Client: The target is a DUF3368 domain-containing protein from Bacteroidota.

Target sequence: MPECVIADTSVLIIFDKIERFEILKEVYQKIYTTPEIVEEFNKPVPDWIIVESVKDKRYQTFIQTQVDIGEASAIALAVEKDDSLLIIDDLKARKLAKRLGIKFTGTLGVINKAKASGLINEIRPLLEKLKEINFRISDNILESLLKRNNE

Starting minibinder: NKDHIMSEPLLNLITLFVYLEKNKDKIGKKEYKKIVKKAIKEAKKQKKKHPRLKNVYDLLIDTFEEMLQ

A model of the two together, with the target as the first chain:
């Protein structure tokens, strides 16, 4: 397990909207985020989410020319940690994380890990909730994910 | 390990980038491009010295090269 798991704004919003924040705690136990992301989220975060500021904002300022401020703060924090994992869904931000050598996963990756770890019994109800909140999943990805999980 | 992002040569180049962005309209076009070209040369030099930071220096170099366009 990486030392520092960092959640982006969209991940917090998604798990809040489907009312399953506890999945993040159960899979990772401890999650980091940034003051910039908390501001965008604009709701209280649970006490098990650690809010940590990027220590040197110069790198974050540079990254902000490439992606939005929440994403930039998450990427900058990840770079400051030696062993990190970003939970991030935006394609542009994921491409940048990949270019920078930062490990990442997304909302579907979290759900798949929760099922594989035995923390949830079925992924299908969660995928249905994701569709209800307009989280886009291609039919091919949906079918593959259900098949991998025998659903 | 001080090869990571917090190294002084990398932070100096990032500081220069921020300065150029904030002062773009106050710097003559010729002088602006001269500064950017020097920054690219320095970034390429530092990339060779710090291969573990290759990806970060490559991103910075690409950003500076776009500023010349």

Consultant: All structures and outcomes here are computed predictions, plausible but unverified by measurement.

Client: What does I5Y do in the binder's N-terminal loop?

Consultant: Predicted affinity is essentially unchanged, so the parent sequence stays. Ile5 rests against target Tyr59 and Val79. Tyrosine keeps Val79 and trades Tyr59 for a hydrogen bond to the target's Leu100 backbone, apparently an even exchange.

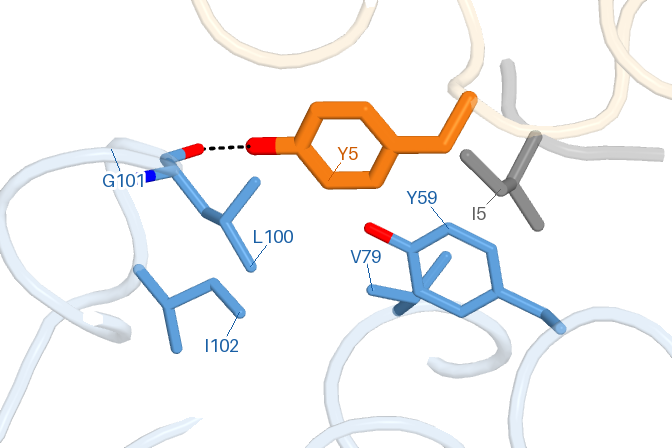
I5Y near target Tyr59, Val79 and Leu100, with the old side chain gray, the new one orange and target residues blue. Here and below, any dashes link polar atoms that lie close in one sampled model; only those that persist from model to model count as bonds in the text.

Client: And L59M, in helix 3?

Consultant: It ranks lower and is dropped. Binder Leu59 nestles against target Phe62, Leu96 and Arg99, whereas the methionine variant has no reliable binding pose. The site may need leucine's compact, branched shape.

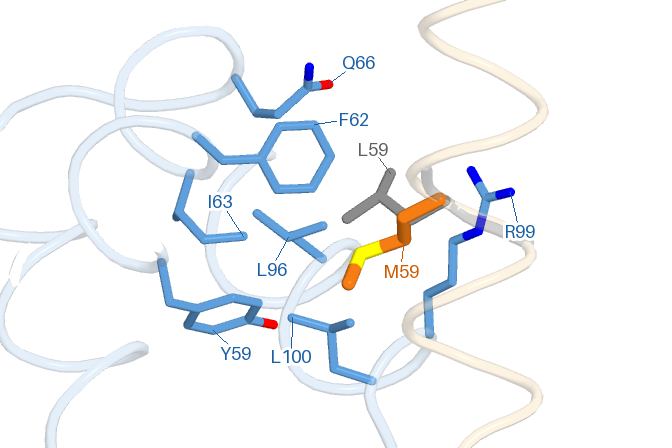
L59M laid onto the earlier pose, near target Phe62, Leu96 and Arg99.

Client: What about L11F, in helix 1?

Consultant: The calculation disfavors it, so Leu11 stays. Leucine lies along target Arg58. The ring also reaches Asp56, but binder Ile5 loses target Tyr59 and binder Asn55 loses its packing against Arg99. The extra bulk may shift the binder.

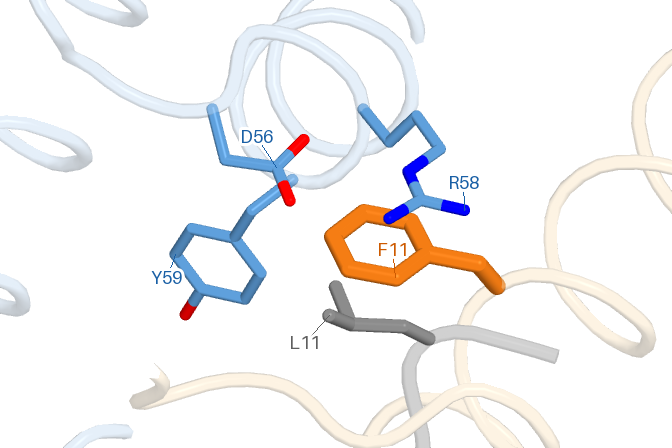
L11F beside target Asp56, Arg58 and Tyr59.

Client: How does D58E+L59Q fare in helix 3?

Consultant: Predicted affinity falls sharply, and neither edit is kept. Binder Asp58 makes a backbone hydrogen bond to target Arg99, but the variant cannot be placed with confidence. Polar glutamine probably suits Leu59's greasy site poorly, though the edits are not separated.

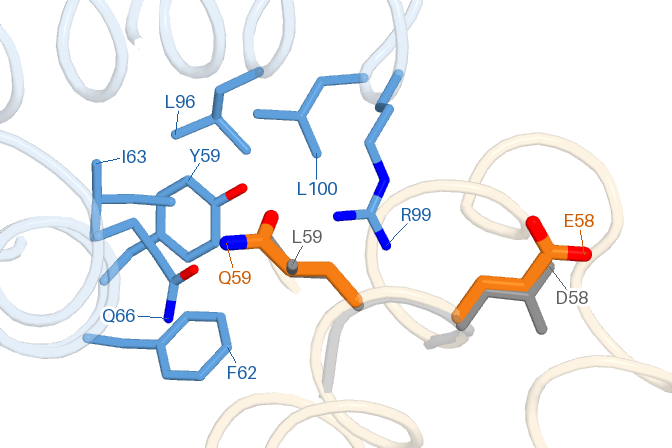
D58E+L59Q near target Phe62, Leu96 and Arg99.

Client: What happens with K2P+E21Y?

Consultant: The pair outperforms in silico and becomes the parent sequence. Loop position 2 makes no steady contact either way. In helix 1, Tyr21 reaches target Thr65, which glutamate does not. That added surface may help, but proline could also contribute.

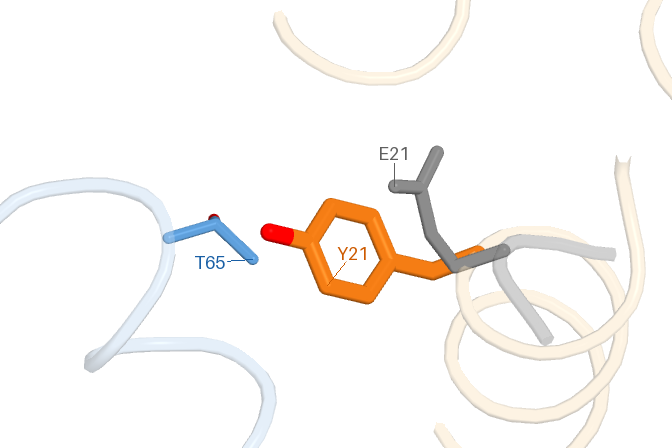
E21Y beside target Thr65.

Client: How about L59F?

Consultant: It ranks far lower and is discarded. Leu59 now touches target Leu100 as well as Phe62, Leu96 and Arg99, while phenylalanine leaves the pose uncertain. Taken with methionine, this suggests that shape matters here beyond hydrophobicity.

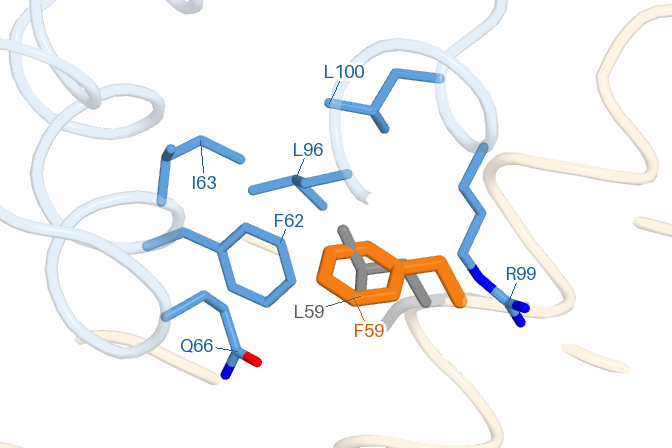
L59F among target Phe62, Leu96, Arg99 and Leu100.

Client: What does I5F+I14E do?

Consultant: It is expected to hurt badly, so the parent sequence stands. No dependable pose emerges. Ile14, in helix 1, covers target Arg58, Tyr59 and Phe62, where burying a charge would be costly. Since position 5 tolerates tyrosine, glutamate is the likelier cause.

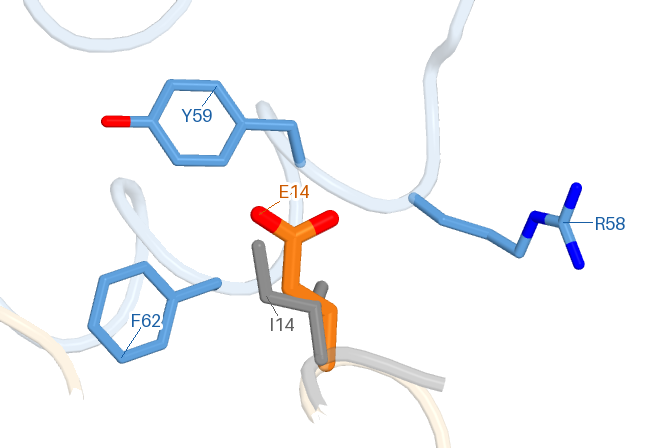
I14E near target Arg58, Tyr59 and Phe62.

Client: And M6L+Y21F?

Consultant: The ranking hardly moves, and neither is adopted. Loop residue 6 exchanges target Asp56 and Val79 for Tyr59, while Phe21 loses the steady Thr65 contact. Either these contacts matter little or the changes offset each other.

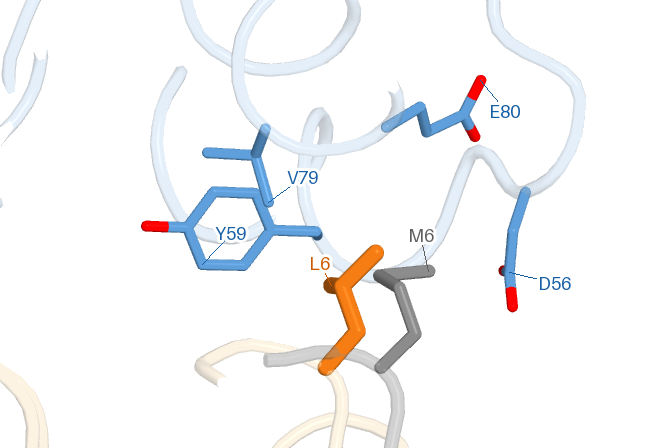
M6L near target Asp56, Tyr59 and Val79.

Client: What comes of F17Y+V56A?

Consultant: Predicted affinity rises, and both edits carry forward. Tyr17 in helix 1 keeps phenylalanine's contacts with target Phe62 and Thr65. In helix 3, Val56 leans on target Leu100, whereas alanine only grazes it and Arg99.

Elsewhere, target Tyr59 gains a backbone hydrogen bond from binder Ile5 and packing from Leu11, and binder Val18 reaches Phe62. Binder Ile14 loses Arg58, and Asn55 loses its hydrogen bond to the Arg99 backbone. The binder seems to resettle, and neither edit can be credited alone.

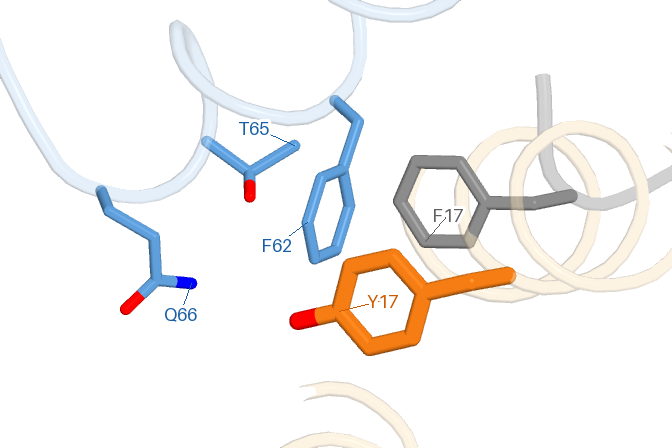
F17Y beside target Phe62, Thr65 and Gln66.

Client: What about Y17H+T63S?

Consultant: The pair underperforms in silico and is set aside. His17 keeps target Phe62 but loses Thr65. Ser63, in helix 3, retains threonine's Phe62 contact and adds a hydrogen bond to target Gln66. However, binder Ile5 and Leu11 lose their links to Tyr59, and the new bond apparently cannot repay the lost contacts.

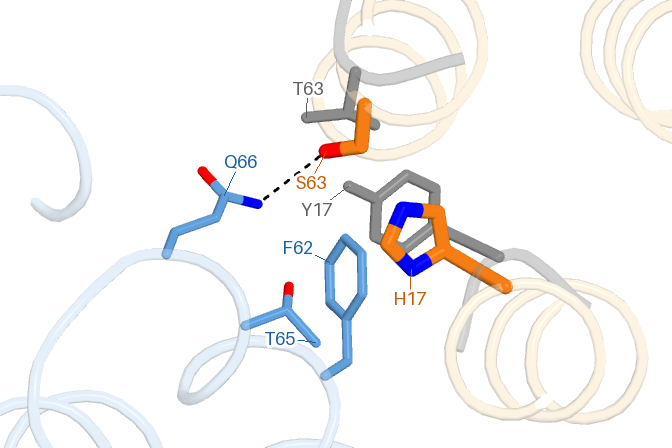
Y17H+T63S near target Phe62, Thr65 and Gln66.

Client: How does I14M fare?

Consultant: It is strongly favored by the calculation and joins the parent sequence. Methionine touches the same target rings as isoleucine, Tyr59 and Phe62, so the contact partners alone do not explain the gain. Its flexible, unbranched chain may fit them better. Binder Asn12 also gains a hydrogen bond to target Arg58 and Asn55 settles against Leu100, although Ile5 loses its bond to Tyr59.

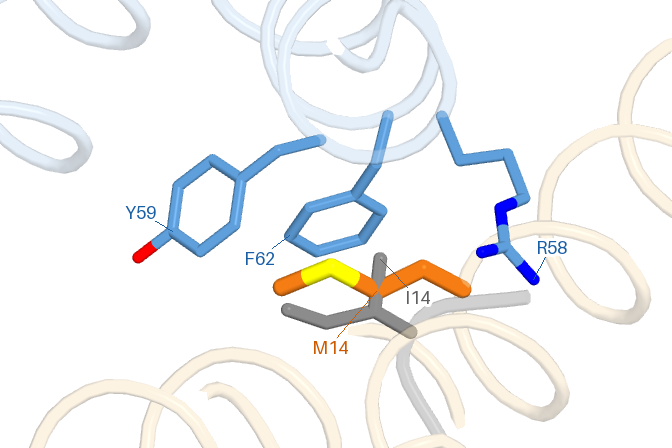
I14M beside target Arg58, Tyr59 and Phe62.

Client: And V18I+N55L?

Consultant: Predicted affinity falls steeply, so both are dropped. Residue 18 in helix 1 still meets target Thr61 and Phe62, and residue 55 in helix 3 still meets Leu100. Binder Asn12 loses its bond to Arg58, but the contacts leave the size of the fall unexplained.

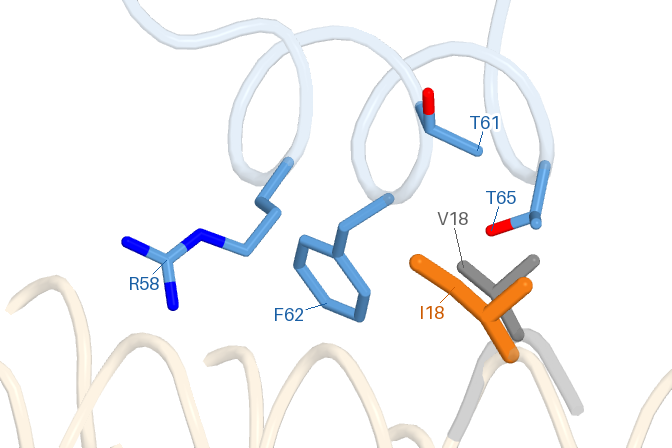
V18I near target Thr61 and Phe62.

Client: What does D3N+E8D do?

Consultant: It ranks lower and is not kept. Loop residue 3 goes from no steady contact to brushing target Asp82. Glu8 in helix 1 forms a salt bridge with target Arg58, which aspartate scarcely reaches. The same charge on a shorter side chain is probably insufficient.

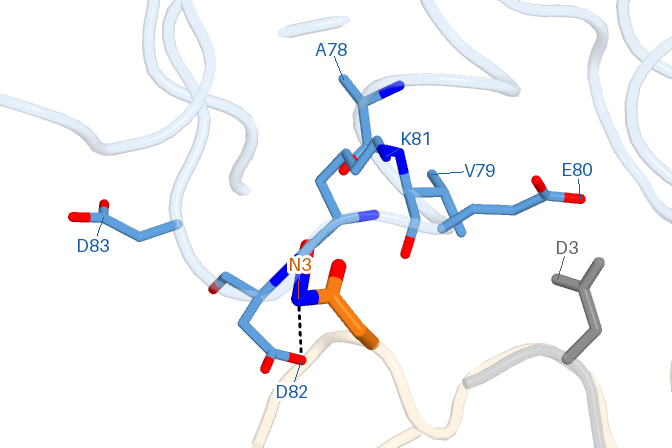
D3N near target Asp82, with the old binder laid onto the new pose.

Client: How about M14F+L60A?

Consultant: This is expected to hurt, and the parent sequence is retained. Phe14 still meets target Tyr59 and Phe62, but shrinking Leu60 in helix 3 removes its Phe62 contact. The binder's Asn12 and Asn55 also lose Arg58 and Leu100, respectively. A rigid ring, lost packing or both could be responsible.

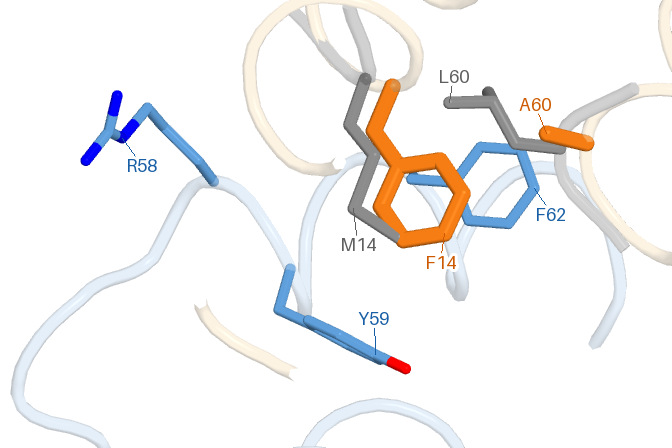
M14F+L60A near target Arg58, Tyr59 and Phe62.

Client: What happens with L11M+V18I?

Consultant: The calculation disfavors the pair, so it is left behind. Met11 keeps target Arg58 and Tyr59, and Ile18 keeps Thr61 and Phe62, yet binder Asn12 again loses its hydrogen bond. Both trials containing V18I share that loss, hinting at crowding without isolating the cause.

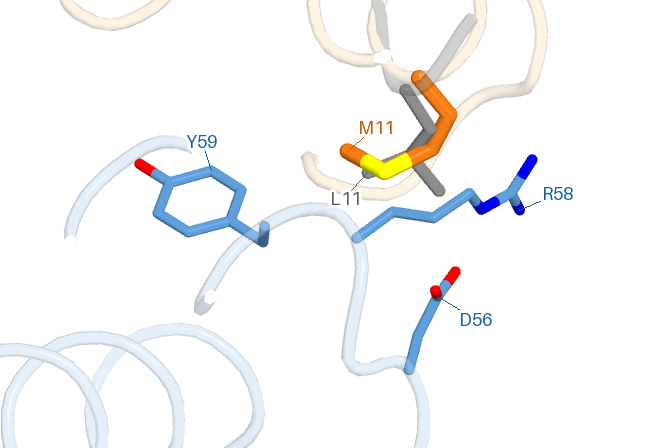
L11M beside target Asp56, Arg58 and Tyr59.

Client: And E8D+L11A?

Consultant: It underperforms heavily in silico and is discarded. Asp8 loses the salt bridge to target Arg58, Ala11 keeps Arg58 but loses Tyr59, and Asn12's hydrogen bond disappears. Shortening both side chains probably loosens helix 1's hold on this patch.

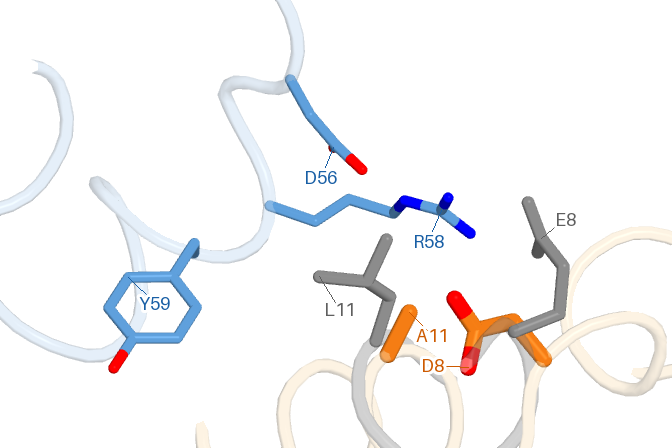
E8D+L11A near target Asp56, Arg58 and Tyr59.

Client: What about D3H?

Consultant: Predicted affinity stays about level, and the parent sequence is unchanged. Neither aspartate nor histidine at this loop position touches the target steadily, which may explain the indifference.

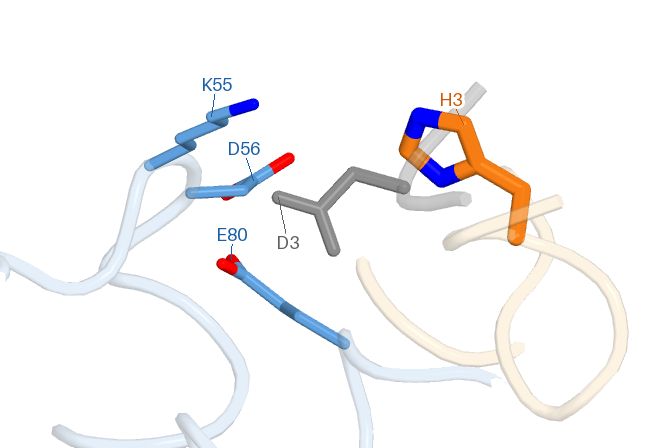
D3H with target Lys55, Asp56 and Glu80.

Client: Which design ranks highest overall?

Consultant: The one carrying K2P+I14M+F17Y+E21Y+V56A. It ranks far above the start, with a confidently predicted interface.

Final sequence: NPDHIMSEPLLNLMTLYVYLYKNKDKIGKKEYKKIVKKAIKEAKKQKKKHPRLKNAYDLLIDTFEEMLQ

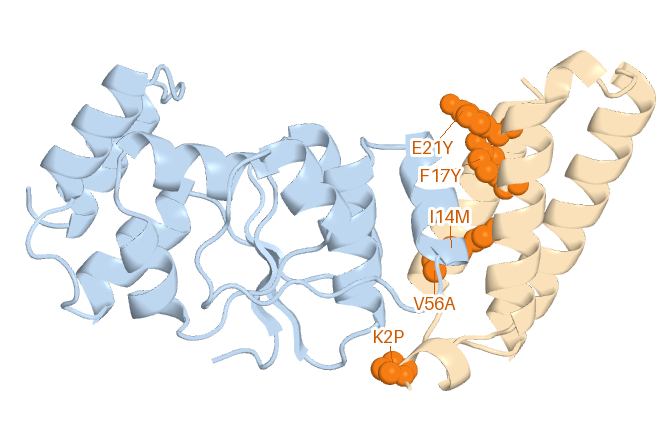
The final complex, with the target pale blue, the binder pale orange and side chains that differ from the start as orange spheres.

Client: What does this target want from a binder?

Consultant: The predictions favor closely fitted, largely nonpolar cover around target Tyr59 and Phe62. On the binder, that means flexible Met14 against both rings and Leu59 against Phe62, Leu96, Arg99 and Leu100, the two best-supported choices. Leu11 covers Arg58 and Tyr59, while aromatic Tyr17, small Val18, Leu60 and Thr63 surround Phe62. Met6, Tyr21 and Asn55 add peripheral packing.

They also favor polar partners for the target's arginines. Arg58 takes a salt bridge from binder Glu8 and a hydrogen bond from Asn12. Arg99 takes a salt bridge from binder Asp62 and a backbone hydrogen bond from Asp58.

The calculation disfavors methionine or phenylalanine at binder position 59 and phenylalanine at 11. On evidence from paired edits, it also argues against glutamine at 59, a charge at 14, shorter side chains at 8, 11 or 60, and extra bulk at 18. Loop positions 3 and 5 appear more forgiving.